# Tuning a nanobody against a DUF1236 protein

The target was a DUF1236 domain-containing protein from Nitrobacteraceae, possibly represented here by a single domain. The binding site combined short strands with neighbouring loops, offering exposed backbone, small hydrophobic side chains and acidic residues.

Target sequence: MGADAKGDKSGSTVGSAPAGGVNLTTEQRTEIRQTVLTANAPRATNVNFAVSVGTVVPRSVHVVEVPQTIVRIHPQWRGYRYFVVNDEIVIVEPRTLKIVAVLDV

Starting nanobody: QVQLVESGGGLVQAGGSLRLSCAASGFTDNNYAVHWYRQAPGKEREWVAAINLRTGTTHYADSVKGRFTISRDNAKNTVYLQMNSLKPEDTAVYYCNVVPLYYDSGGGEYWGQGTQVTVSS

The two are predicted to dock like this:
Amino acid sequence: MGADAKGDKSGSTVGSAPAGGVNLTTEQRTEIRQTVLTANAPRATNVNFAVSVGTVVPRSVHVVEVPQTIVRIHPQWRGYRYFVVNDEIVIVEPRTLKIVAVLDV
Amino acid sequence: QVQLVESGGGLVQAGGSLRLSCAASGFTDNNYAVHWYRQAPGKEREWVAAINLRTGTTHYADSVKGRFTISRDNAKNTVYLQMNSLKPEDTAVYYCNVVPLYYDSGGGEYWGQGTQVTVSS
């Protein structure tokens, strides 16, 4: 652990953390790019918070339900929401608005 | 397994520049983002900038946009924060933070110990 959380002088970790989560194939990335990064995507032009896993997104950010393309590829995200910033697709859990993934396609 | 070492902090006059480094070891892939945060005494930690290690895509807080540049050297597994046109309000401890891009379960994040930046007028 981060030791104090263990953020002590050595830059220690908070326990044994696994690496990334979702690995997308090239075909999956292409499909998401073509069907999700459309003109109708809920884009934020700028955000003033960390776009990273674990961040709770402010309620002022417009998020919409993930499209079927994403659900087919990753069924765990059925009912999740998303927005786009700088061509990154940000997946959020609908009840907490916590970011669970940042997808670059 | 991942270790982060920040460096490059110090004392600088207003209008000056500093470059912070976050040297990382233990990465096995680029499925991470690196963030810089800062915390001034008596204030909450504030997000500053981020870089996606897979794509190089960057993000900046409004307070630093146009003055700070985040970048990385893939060969050295090091992320930099170039800070130009420094102001006294930039005085803070700066922290490097590494988080997964994709978080399924049990994932973690890593923090460095921080490096002090002091901007005098």

Residues are numbered sequentially along each chain, without an antibody numbering scheme. All structures and outcomes here were computed, and none was measured.

Initially, the binder's CDR2 faced target N86, E88 and D104, its CDR3 ran along target V100 and V102, and framework W47 covered target N48, F49 and A50. Each variant was compared with the parent sequence, the best design up to that point.

## 1. Y102P

The bottom line on Y102P was much poorer predicted binding. This CDR3 tyrosine had rested against target G21 and V22, but the variant had no reliable pose. Proline restricts the backbone and lacks an amide hydrogen, which may have disrupted the loop.

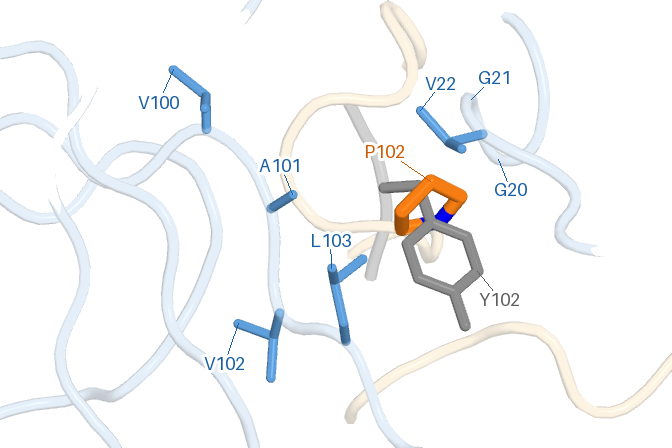
Y102P overlaid on the parent pose near target G21 and V22, with the old side chain gray, the new one orange and target residues blue. Throughout, dashed lines are the polar contacts of just the one model drawn; the description keeps to bonds found in a majority of the models.

## 2. R54Q

The R54Q change sharply hurt predicted binding. In CDR2, R54 had formed a salt bridge with target D104 and hydrogen-bonded to its backbone, despite sitting near the positively charged target R29. With neutral glutamine, the binder could not be placed confidently, suggesting that the attraction outweighed the repulsion.

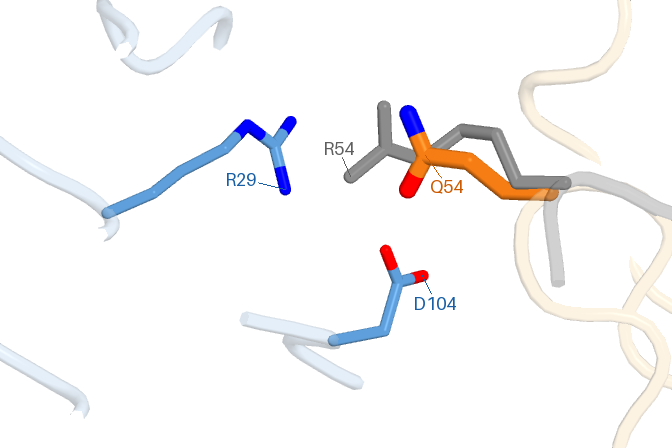
R54Q overlaid on the parent pose, with target R29 and D104.

## 3. P100A

Our calculations indicated that P100A strongly disfavored complex formation. The CDR3 proline had leaned on target G20, and alanine left the pose uncertain. Proline's ring may have mattered both for that contact and for stiffening the loop.

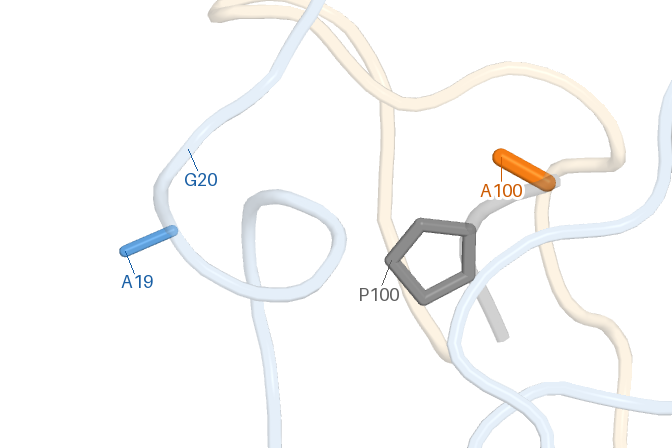
P100A beside target A19 and G20.

## 4. Y103N

Carrying Y103N, the binder was predicted to bind better than the parent sequence. The CDR3 tyrosine had contacted target V53 and made a backbone hydrogen bond with target V100. Asparagine only grazed these residues, and binder Y110 lost contact with target T13. The contacts did not explain the gain, but N103 was kept.

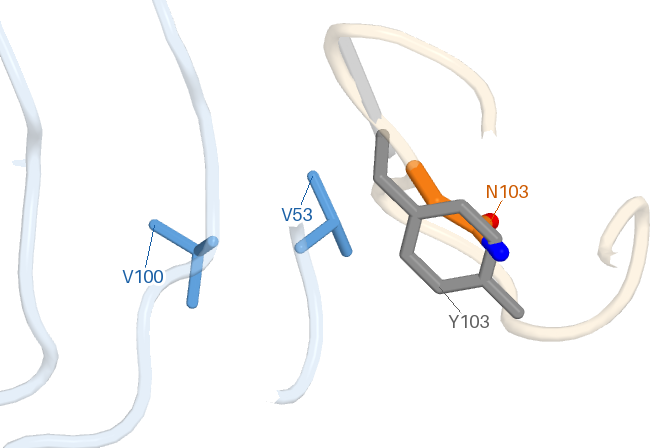
Y103N beside target V53 and V100.

## 5. V99Q

Given V99Q, predicted binding dropped steeply. V99 had sat against target V53 at the start of CDR3, and glutamine yielded no dependable pose. A long, polar side chain may have been a poor substitute for compact valine beside this hydrophobic residue.

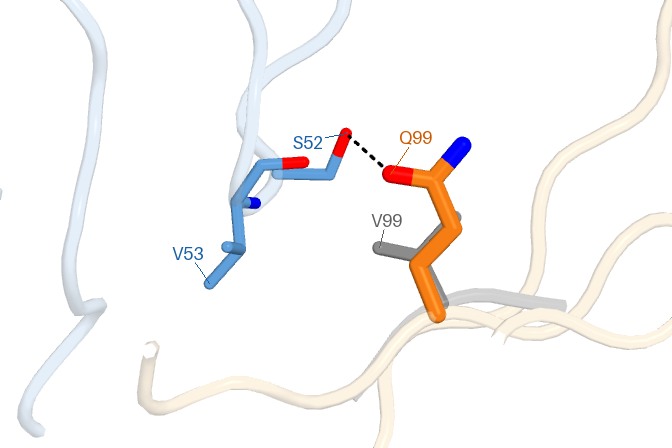
V99Q near target S52 and V53.

## 6. P100H

For P100H, the bottom line was far weaker predicted binding. Proline had touched target G20, whereas histidine left the complex without a convincing arrangement. Smaller and larger replacements had now fared alike, pointing to proline's backbone constraint as the likely requirement.

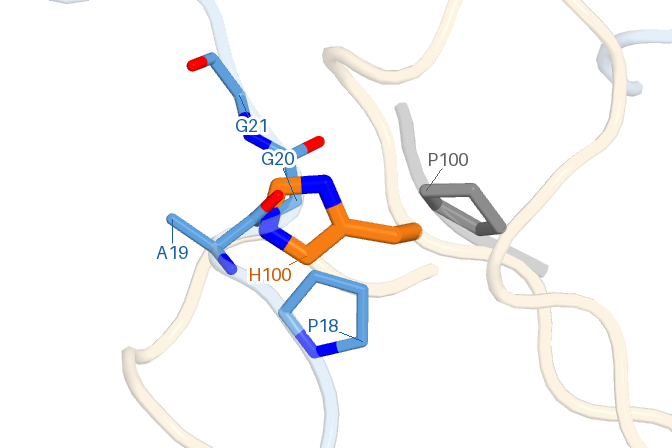
P100H overlaid on the parent pose, along target P18 to G21.

## 7. Y102Q

The Y102Q change helped predicted binding. In the parent sequence, tyrosine had contacted target G21, V22, H74, W77 and A101, hydrogen-bonding to H74 and the G20 backbone. In a shifted pose, glutamine lay against target G21, V22, A101 and L103 and hydrogen-bonded to the V22 backbone. Its flexible amide probably suited this exposed stretch of main chain. Q102 was carried forward.

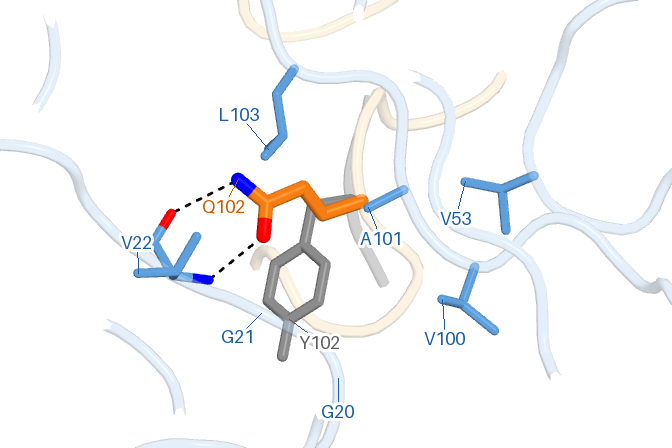
Y102Q near target G21, V22, A101 and L103, with the old binder overlaid on the new pose.

## 8. V99Q with Q102 in place

Our calculations indicated that V99Q disfavored complex formation in this background. The pose moved, and position 99 traded target V53 for S52. Binder N103 gained contact with target V53, and binder D62 hydrogen-bonded to target N46, yet these additions apparently did not make up for losing valine.

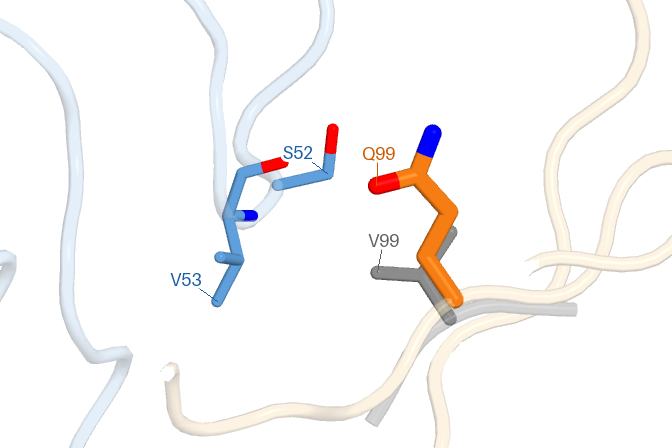
V99Q beside target S52 and V53.

## 9. R54H

With R54H, the binder was expected to bind far worse than the parent sequence. Histidine still touched target D104, but a hydrogen bond replaced the salt bridge. The pose shifted, and binder N52 lost its hydrogen bond to the same aspartate. Shorter and mostly uncharged, histidine seemed unable to stand in for arginine.

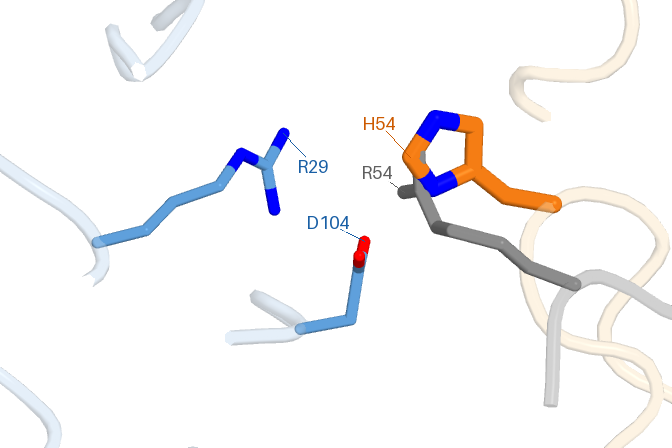
R54H with target R29 and D104.

## 10. T57R

Predicted binding rose with T57R. The CDR2 threonine had rested on target E88. Arginine preserved that contact and added a hydrogen bond to the backbone of target N86, while the pose shifted and binder N52 and R54 loosened their hold on target D104. A long, positive side chain plausibly suited the acidic patch around target D87 and E88. R57 joined the parent sequence.

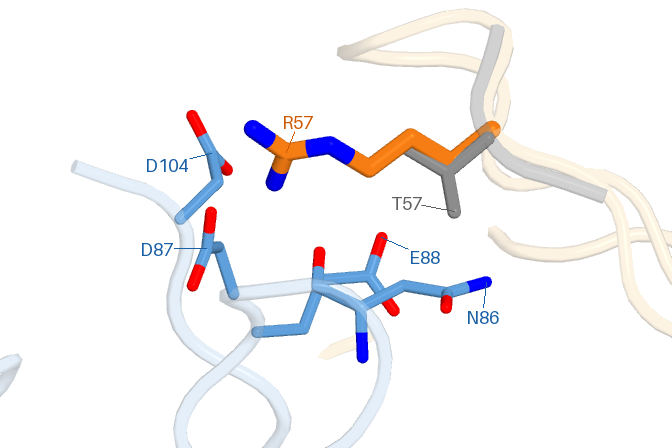
T57R among target N86, D87, E88 and D104.

## 11. V99P, Q102Y and D104T

The bottom line on V99P, Q102Y and D104T together was much poorer predicted binding, with no trustworthy pose. In the parent's CDR3, V99 had touched target V53, Q102 had hydrogen-bonded to target V22, and binder D104 had contacted target A17. Q102Y reversed an earlier gain and proline may have distorted the loop, but no single substitution could be blamed.

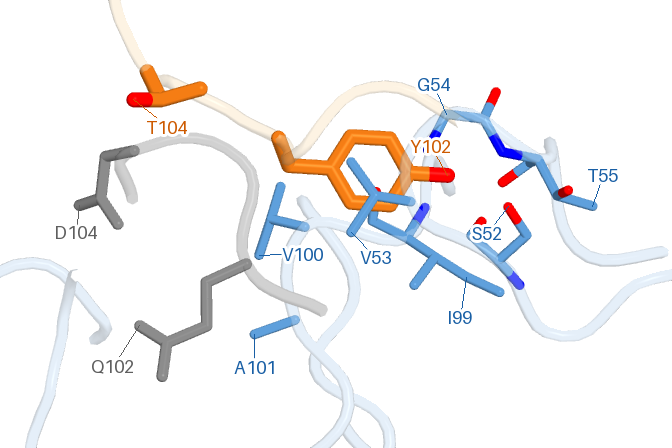
Q102Y and D104T overlaid on the parent pose, near target V53, V100 and A101.

## 12. R54H with R57 in place

The R54H change greatly hurt predicted binding here too. The salt bridge to target D104 again became a hydrogen bond in a shifted pose. Binder R57, V99 and D104 gained contacts with target N86, S52 and G20, respectively, but the nearby arginine evidently could not replace the charge at position 54.

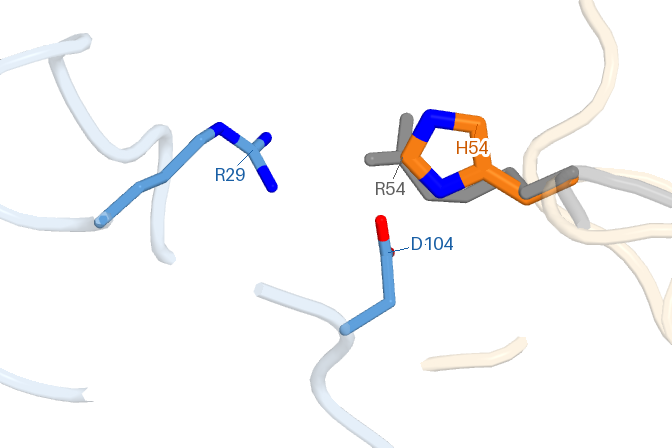
R54H with target R29 and D104, the old binder overlaid on the new pose.

## 13. A33M, T55G and D104T

Our calculations indicated that A33M, T55G and D104T together favored complex formation. In CDR1, methionine reached target V102, a natural hydrophobic partner, where alanine had made no steady contact. Glycine largely gave up T55's contact with target D104, while binder N52 and R54 regained their lost interactions with it. Binder position 104 moved from target A17 to G20, and binder H59 exchanged target N86 for V51. All three substitutions were kept, though their individual contributions were unresolved.

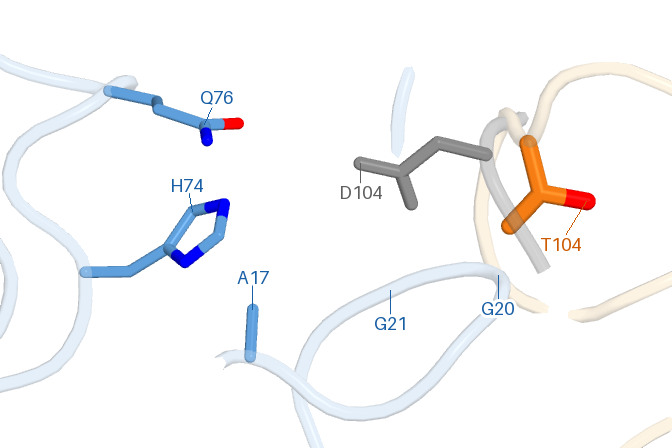
Binder D104T near target A17, G20 and G21.

## 14. R54T

Carrying R54T, the binder was predicted to bind worse than the parent sequence. Threonine hydrogen-bonded to target D104 in place of the salt bridge. Binder R57 took up a salt bridge with that aspartate and binder G55 added a backbone hydrogen bond, perhaps cushioning the loss. However, binder N52 let go of target D104, and binder H59 left target V51.

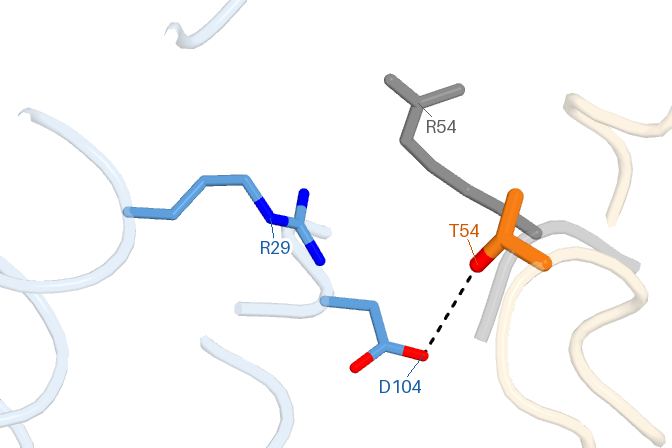
R54T with target R29 and D104.

## 15. N52M, G55K and Q102L

Given N52M, G55K and Q102L, predicted binding fell sharply and the pose shifted. Methionine touched target E88 and D104 without asparagine's hydrogen bonds. Lysine reached target D104 and the V105 backbone but brought its charge near target R33. Leucine contacted target G21, V22 and W77 without glutamine's hydrogen bond to V22. Binder M33, H59 and D62 also lost contacts. The missing hydrogen bonds were a plausible cause, though the effects could not be separated.

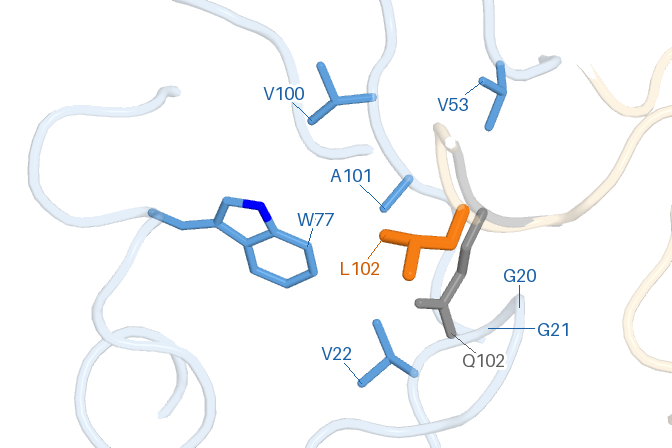
Q102L near target G21, V22 and W77.

## 16. N52R, R57E and V99Q

For N52R, R57E and V99Q combined, the bottom line was far weaker predicted binding and no clear pose. Binder N52 had hydrogen-bonded to target E88 and D104, R57 had formed a salt bridge with target D87, and V99 had only brushed target S52 and V53. Glutamate probably repelled the acidic patch, but V99Q had already been unfavorable alone, so the blame was uncertain.

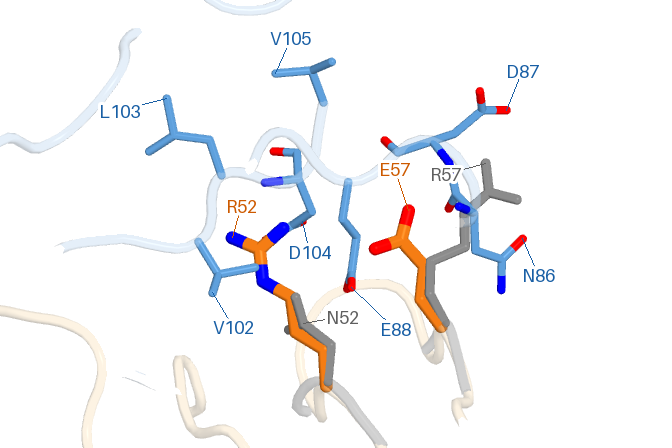
N52R and R57E overlaid on the parent pose, near target D87, E88 and D104.

## The resulting design

Variant 13 was the best overall, carrying A33M, T55G, T57R, Y102Q, Y103N and D104T. It was predicted to bind far better than the starting nanobody, with a confidently modelled interface.

Final sequence: QVQLVESGGGLVQAGGSLRLSCAASGFTDNNYMVHWYRQAPGKEREWVAAINLRGGRTHYADSVKGRFTISRDNAKNTVYLQMNSLKPEDTAVYYCNVVPLQNTSGGGEYWGQGTQVTVSS

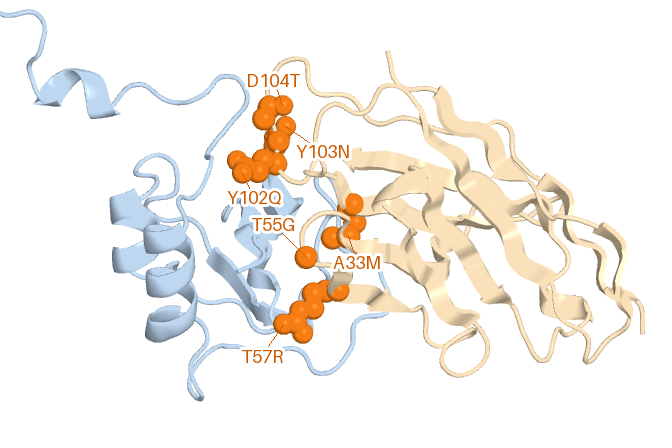
The final complex, with the target pale blue, the binder pale orange and side chains that differ from the start as orange spheres.

## What this target wants from a binder

The predictions favored positive and polar CDR2 side chains against the target's acidic residues: R54 paired with target D104, R57 with target D87, and N52 hydrogen-bonding to target E88 and D104. Every replacement tried at position 54 was unfavorable.

In CDR3, they favored compact V99, rigid P100 and amides at 102 and 103. Binder Q102 engaged the backbone of target V22, while binder L101 and N103 paired through their backbones with target V102 and V100. M33, G55 and T104 were supported only as a group.

Binder H35 and W47 covered the target's N48 to S52 stretch, H59 bonded to target E88, and D62 and K65 to target N46, although none of these binder positions was varied.

The predictions argued against removing R54 or P100, or placing glutamine at 99 or proline at 102. More tentatively, they disfavored a negative charge at 57 and hydrophobic replacements for the hydrogen-bonding side chains at 52 and 102.